User: How does a minibinder grip a site made mostly of loops, where aromatic rings that favor burial sit among charged groups that favor water? The target is a PadR-like family transcriptional regulator from Micromonospora.

Target sequence: MRITLDEPQVDLLAAVDAGNVHTDPRFTLPDFERVPGEPGHRRATQRLQPLKDYRLVELDPDTPPDRWGVRPYRLTGLGERVLAEAREQEAADRAGEAEPAASGPDR

Starting binder, 81 residues: SLKLFKKYLKLLKKIFKKDPKFKKKILKVLKKNGGDAKKIKKLVKKYFKKHGIDDLNEFLALFKSDEEFVDFFYKLFDEMQ

Computed backbone of the complex, before any changes:
Amino acid sequence: MRITLDEPQVDLLAAVDAGNVHTDPRFTLPDFERVPGEPGHRRATQRLQPLKDYRLVELDPDTPPDRWGVRPYRLTGLGERVLAEAREQEAADRAGEAEPAASGPDR
Amino acid sequence: SLKLFKKYLKLLKKIFKKDPKFKKKILKVLKKNGGDAKKIKKLVKKYFKKHGIDDLNEFLALFKSDEEFVDFFYKLFDEMQ
Repeated sequence: MRITLDEPQVDLLAAVDAGNVHTDPRFTLPDFERVPGEPGHRRATQRLQPLKDYRLVELDPDTPPDRWGVRPYRLTGLGERVLAEAREQEAADRAGEAEPAASGPDR
Repeated sequence: SLKLFKKYLKLLKKIFKKDPKFKKKILKVLKKNGGDAKKIKKLVKKYFKKHGIDDLNEFLALFKSDEEFVDFFYKLFDEMQ
């Protein structure tokens, strides 16, 4: 029903949205995240599992696998909604910080 | 081919277990030099020769670029961690 993700999970969901998470079935732990500006990859298999369990991410059906079976992940429709809501909540929290306790109710 | 890739994947895992110095030297290059493909190829050549593996060129031909070659080792070490 309501899905609440912690900050690392939202970050991973955003990485999927950016096209930075893929599967490589040559390996037993097949899911990897490429972080822009960093060499190599980060392990993603265990971190990605809750997002898969919530059905927020899927292998991109519009991108054929390469010669090794490598395919990117993408957000599902639900994943897009959850990420958008998380970003809205983050923006609302930041706006509350940027507006310190108001000087009182002015009209 | 995938069959050939799996051959060398098994072989590298076996050599890393048998000769942990090779594993440590590759890991050092990945961490310190951002995965310098030339240094990794040099190490692979040395240790394939040490362990009687004649087919270095066959192994290297699996990869279309230095980037793909280095990425294989990053992923291999992530899996073996």

Expert: It has to cover the rings while leaving the charges paired or solvated. The starting design relies mainly on helix 5, with further contacts from helix 1 and the end of helix 4. All structures and outcomes here are computed predictions, not measurements. Each step makes swaps in the parent, the best binder so far.

User: What happens with K75->V + D78->S + E79->M + Q81->W?

Expert: Binder K75 forms a salt bridge with target D24, hydrogen-bonds to target H22 and lies against target F27, F32 and H41. D78 and, marginally, Q81 touch target R43, while E79 hydrogen-bonds to target T28. The variant scores below the parent and has no reliable placement. Lost polar bonds may be responsible, but no swap is isolated.

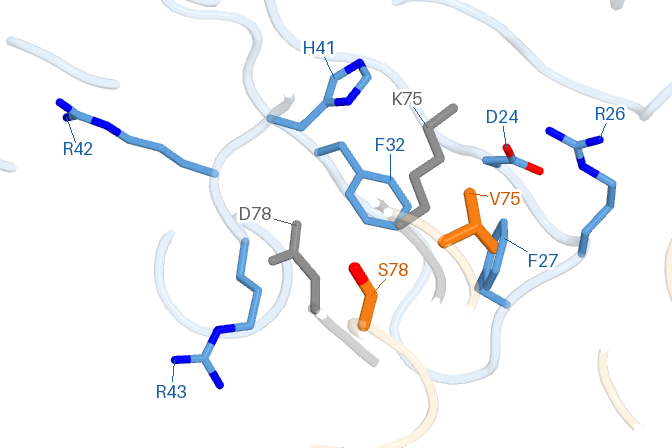
K75->V and D78->S overlaid on the parent's pose near target D24, F27 and R43, with old side chains gray, new ones orange and target residues blue. Only one of the repeated predictions is pictured each time, with dashes for its possible hydrogen bonds; a bond that most other predictions lack is treated as absent in the text.

User: And L62->I + D71->R + Y74->F + K75->L?

Expert: The backbone of L62 bonds to target R67, D71 pairs with target R34, Y74 covers target P39 and G40, and K75 bridges to target D24. Computed binding goes down sharply, leaving the pose uncertain. Two salt bridges become impossible, and the new arginine may repel target R34.

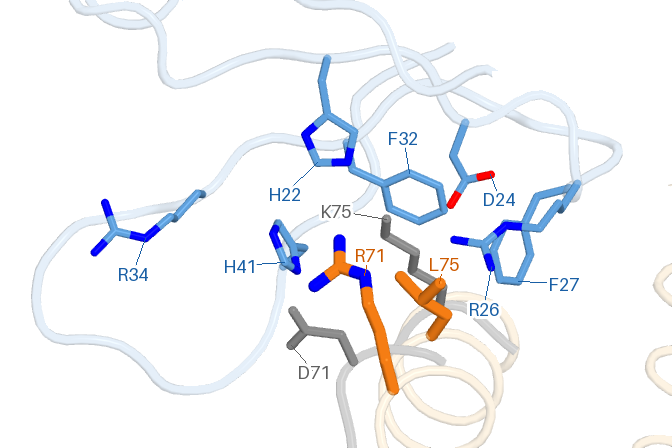
K75->L and D71->R near target H22, D24 and R34.

User: What about E68->R + Y74->N?

Expert: E68 pairs with target R67, and Y74 rests on target P39 and G40. This is expected to be a much weaker binder, with no dependable pose. Charge reversal and loss of the ring are both plausible causes.

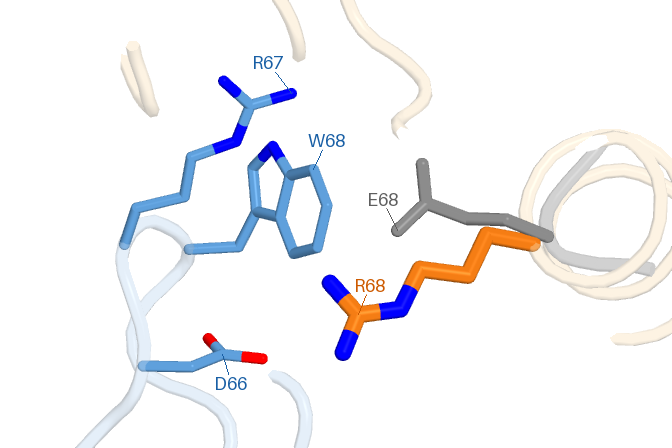
E68->R beside target D66, R67 and W68.

User: How does D71->L + K75->Q fare?

Expert: The old residues form salt bridges with target R34 and D24, respectively, and both touch target H41. The modelled interaction gets far weaker. New contacts cannot be assigned, but neutral side chains probably fail to replace one or both charge pairs.

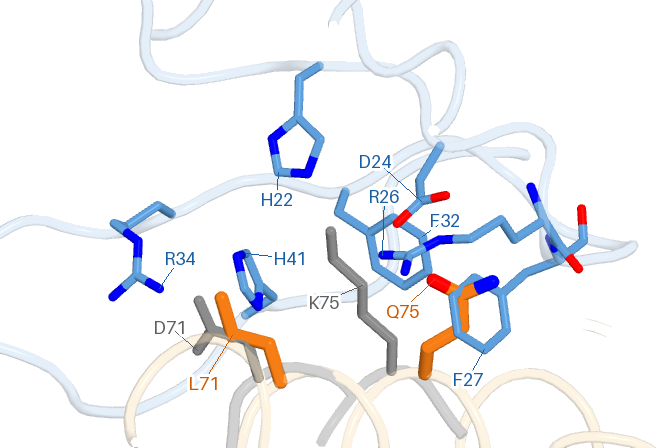
K75->Q and D71->L overlaid on the parent's pose near target D24, R34 and H41.

User: Suppose the step is G34->N + Y74->S + K75->M + E79->H.

Expert: G34 grazes target P39, which Y74 covers, while K75 and E79 bond to target H22 and T28. The design scores far below the parent and finds no clear position. Methionine has roughly lysine's reach without its charge, which may matter, as may the missing tyrosine ring.

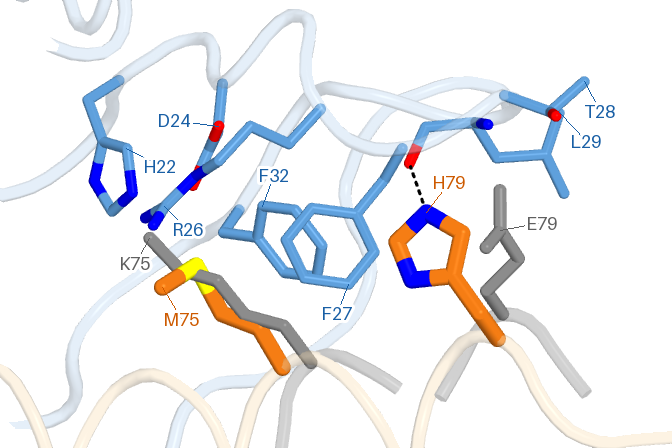
K75->M and E79->H near target D24, F27 and T28.

User: What does D78->E + E79->Y do?

Expert: D78 leans on target R43, and E79 touches target F27 and bonds to target T28. Computed binding goes up, and this becomes the parent. E78 lies along target H41, R42 and R43, making a salt bridge and backbone hydrogen bonds with the last. Y79 gives up the T28 bonds but packs against target F27 and L29. The backbone of binder Q81 also bonds to target R43. Longer reach and a broader nonpolar face may both contribute.

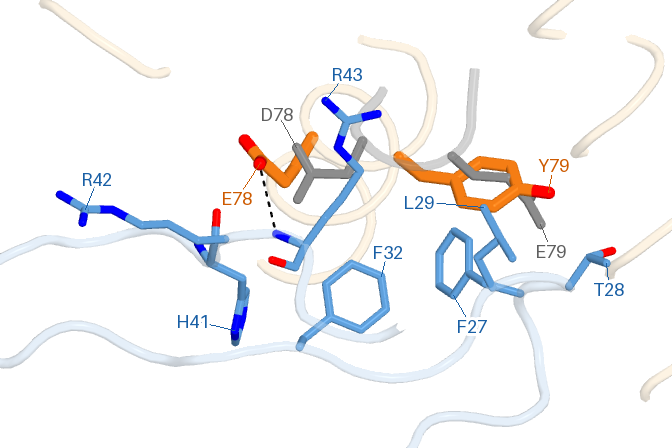
D78->E and E79->Y with target F27, L29, H41 and R43.

User: From there, what about D71->Y + K75->R?

Expert: D71 now hydrogen-bonds to target H41, and K75 still engages target H22 and D24. The modelled interaction gets much weaker, and the pose is unresolved. Arginine keeps the charge, so either its shape fits poorly or the bulky tyrosine may be disruptive.

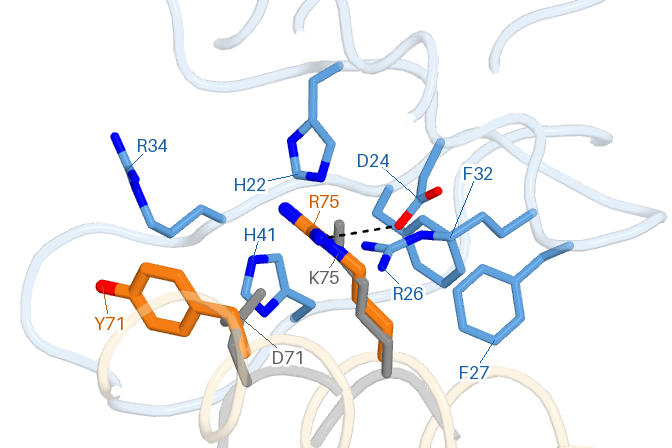
K75->R and D71->Y near target H22, D24 and H41.

User: And E68->A + L76->R?

Expert: E68 bridges to target R67, while L76 just brushes target F27. This scores far below the parent, with no trustworthy placement. Alanine cannot pair with a charge, and arginine may be unwelcome in the leucine's nonpolar spot.

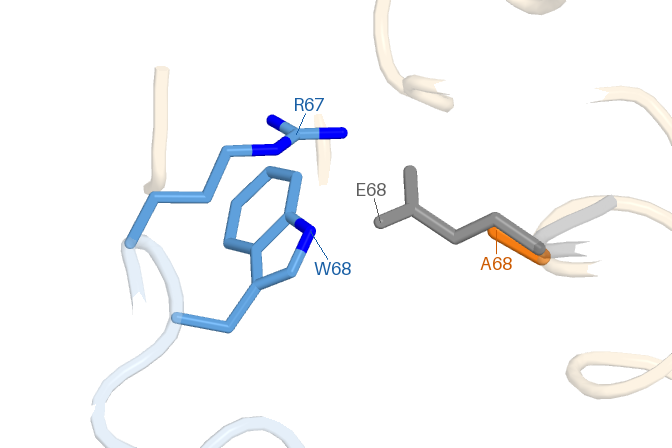
E68->A overlaid on the parent's pose beside target R67 and W68.

User: What comes of L62->Y + E78->R?

Expert: L62 bonds through its backbone to target R67, and E78 holds target R43. Computed binding drops steeply, and no pose is convincing. Repulsion between the new arginine and target R43 is a reasonable guess, though tyrosine's bulk could contribute.

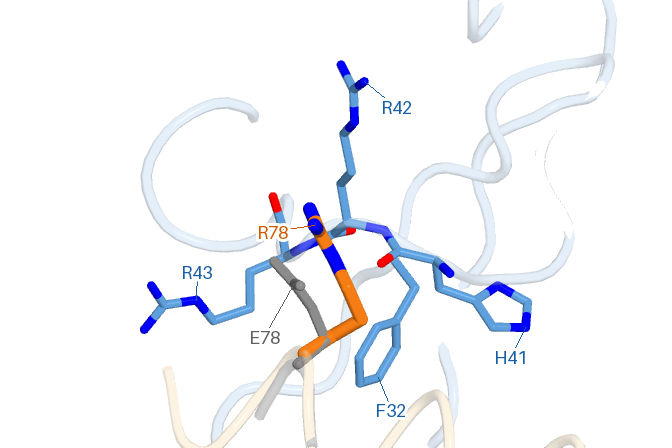
E78->R overlaid on the parent's pose near target H41, R42 and R43.

User: How about F5->M + G35->N?

Expert: In this parent, F5 on helix 1 lies against target R26, and loop residue G35 has no lasting target contact. The variant is expected to be a much stronger binder, and both swaps carry forward. M5 touches target R26 and W68, and binder L9 now reaches target F27. Flexible methionine may let helix 1 settle better, although N35, still off the interface, could act indirectly.

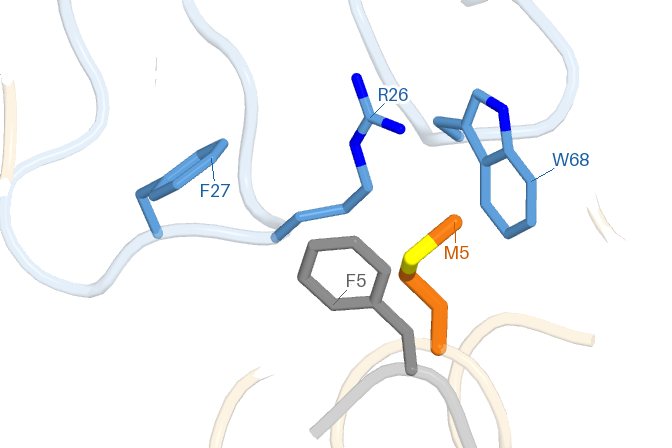
F5->M among target R26, F27 and W68.

User: What happens with L62->I + L76->M + Y79->K + Q81->V?

Expert: L62 meets target R67 and W68, L76 skims target F27, Y79 covers target F27 and L29, and Q81 bonds to target R43. Computed binding goes down a long way. I62 keeps its contacts and M76 packs against target F27, but K79 and V81 disengage, and E78 loses its bond to the backbone of target R43. The end of helix 5 seems to loosen.

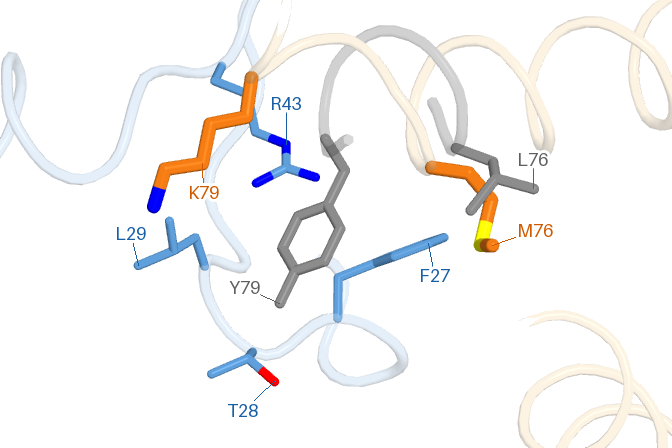
Y79->K and L76->M near target F27, T28 and L29.

User: And L9->V + K64->E?

Expert: L9 touches target F27, and loop residue K64 sits against the like-charged target R67. The result scores about level with the parent, which stays. V9 keeps the ring contact, E64 gains a salt bridge to target R67, and binder L2 and K6 pick up target P25 and R26. These contacts do not explain why nothing improves.

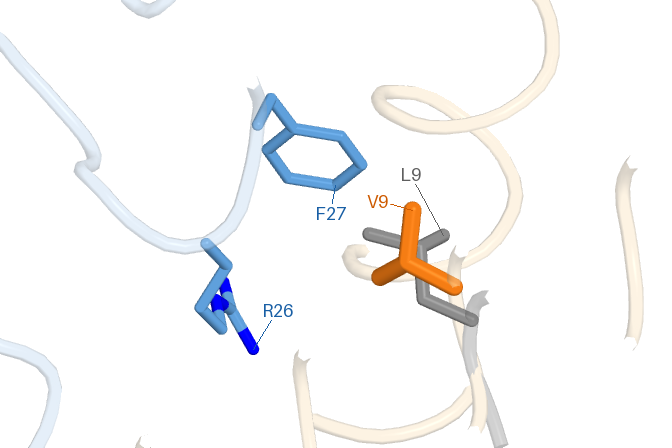
L9->V beside target R26 and F27.

User: What about L62->V + F63->L + F72->S + Y79->I?

Expert: L62 bonds to target R67, which F63 only grazes, and both F72 and Y79 press on target F27. The modelled interaction gets far weaker. V62 retains its contacts and L63 stays peripheral. S72 hydrogen-bonds to target R26, and I79 touches target F27, F32 and R43. Those contacts probably cannot replace two rings around target F27.

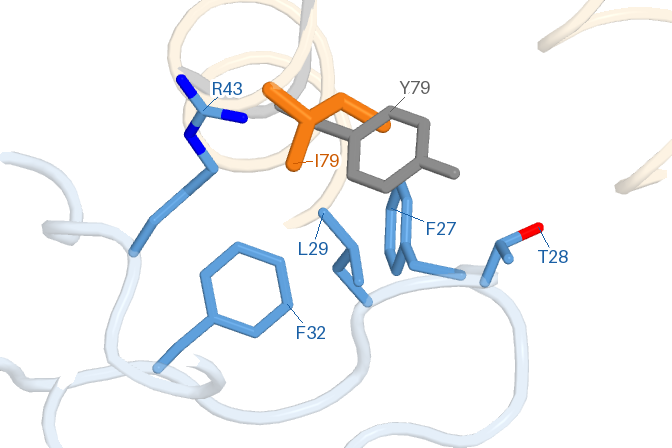
Y79->I with target F27, L29, F32 and R43.

User: How does L9->V + L43->I compare?

Expert: L9 rests on target F27, while binder L43, in helix 3, lies outside the interface. Computed binding is essentially unchanged, so neither swap is kept. V9 still reaches the ring and I43 stays out of contact, suggesting that both conservative changes are tolerated.

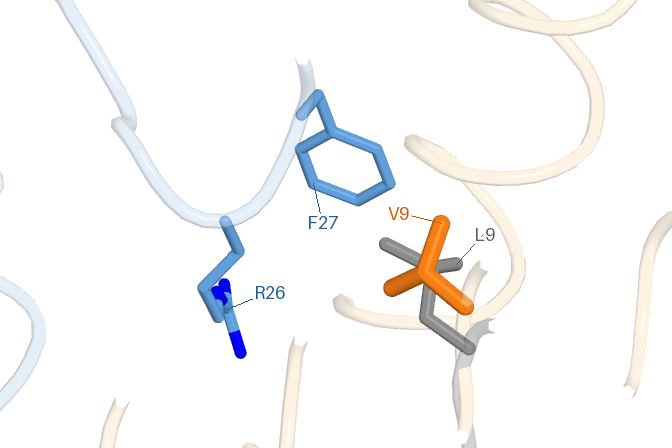
L9->V next to target R26 and F27.

User: And P20->K + K64->E?

Expert: P20, in helix 2, has no persistent target partner, and K64 adjoins target R67. The modelled interaction holds about steady, and the parent remains. E64 again forms its salt bridge, K20 makes no contact, and binder L2 loses touch with target R26. An exposed charge pair may gain little over contact with water.

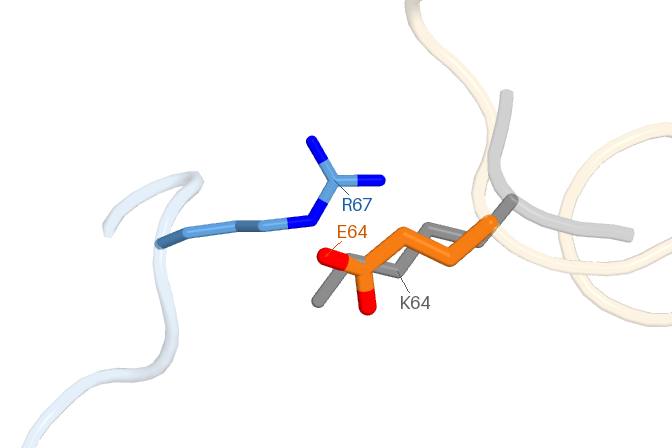
K64->E beside target R67.

User: What does L9->M + L62->Y + D71->E + Y74->W give?

Expert: L9 contacts target F27, L62 target R67 and W68, D71 target H41, and Y74 target P39 and G40. It is expected to be a far weaker binder. Yet all those contacts survive, and M9 adds target R26, so they do not account for the fall. Larger side chains may strain the fit.

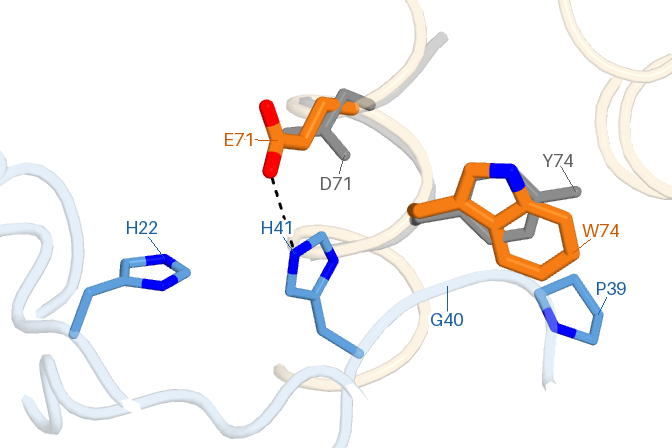
Y74->W and D71->E near target P39, G40 and H41.

User: What about K6->Q + L9->V + D36->K + K64->E?

Expert: K6 lightly brushes target P25 and R26, L9 meets target F27, K64 abuts target R67, and D36 has no steady partner on the target. This scores above the parent and replaces it. Q6 hydrogen-bonds to the backbone of target P25, Q6 and V9 both lie against target R26, and E64 pairs with target R67. Y79 gains a bond to target T28, while K36 stays uninvolved. Since L9->V + K64->E made little difference earlier, the glutamine is a plausible contributor, but it cannot be separated from D36->K or a combined effect.

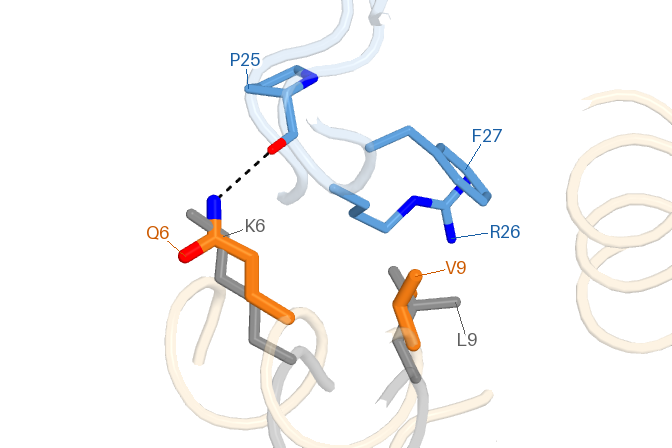
L9->V and K6->Q with target P25, R26 and F27.

User: And G52->N + E67->A?

Expert: Neither binder G52, in a loop, nor binder E67, in helix 5, consistently touches the target. Computed binding hardly moves, and the parent stands. The replacements also stay clear, which probably explains it, although E78 and Y79 gain contact with target F32.

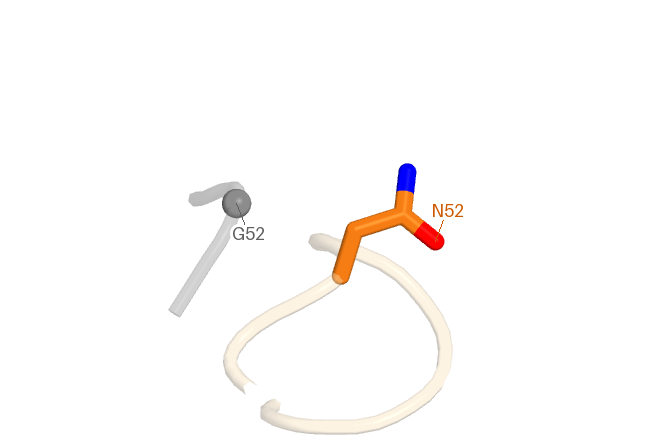
G52->N, with no target residue near enough to draw.

User: How does K7->R + L43->I fare?

Expert: Both binder positions, in helices 1 and 3, lie off the interface. The variant scores about the same as the parent and is not adopted. Neither new residue engages the target, and each preserves the old chemistry, so little change is unsurprising.

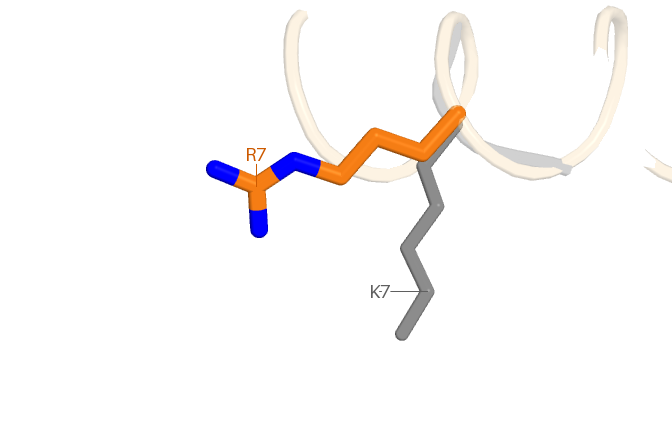
K7->R, with no target residue within drawing range.

User: Which design is best overall, and what does this target want?

Expert: The best carries F5->M + K6->Q + L9->V + G35->N + D36->K + K64->E + D78->E + E79->Y. It scores far above the start, with a confidently predicted interface.

Its sequence: SLKLMQKYVKLLKKIFKKDPKFKKKILKVLKKNGNKAKKIKKLVKKYFKKHGIDDLNEFLALFESDEEFVDFFYKLFEYMQ

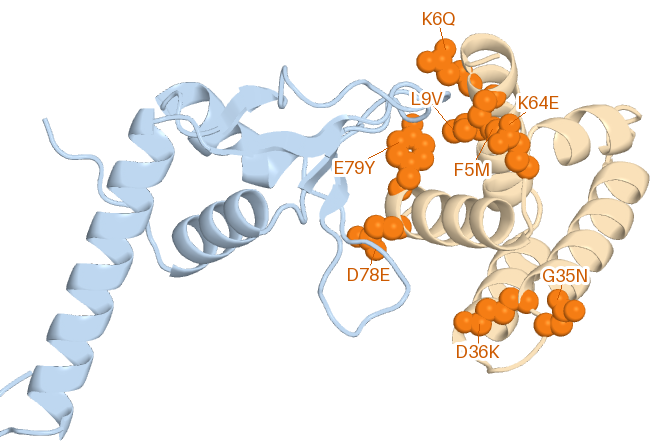
The whole final complex, with the target pale blue, the binder pale orange and side chains that differ from the start as orange spheres.

The predictions favor a helix 5 that combines matched charges with aromatic packing. That means acidic side chains at binder positions 68, 71 and 78, facing target R67, R34 and R43, and lysine at 75 for target D24 and H22. They also favor rings at 72 and 79 around target F27, and tyrosine at 74 over target P39 and G40.

On helix 1, they favor methionine at 5, a hydrogen-bonding glutamine at 6 and an aliphatic residue at 9, together covering target P25 to F27 and W68. Position 62 holds target R67 through its backbone, while the charge at 64 seems to matter little.

The changes to avoid are reversing or removing the helix 5 charges that face the target, stripping its rings, and perhaps adding bulk at 62, 71 or 74. Because every step combines swaps, these preferences are inferences from groups of changes.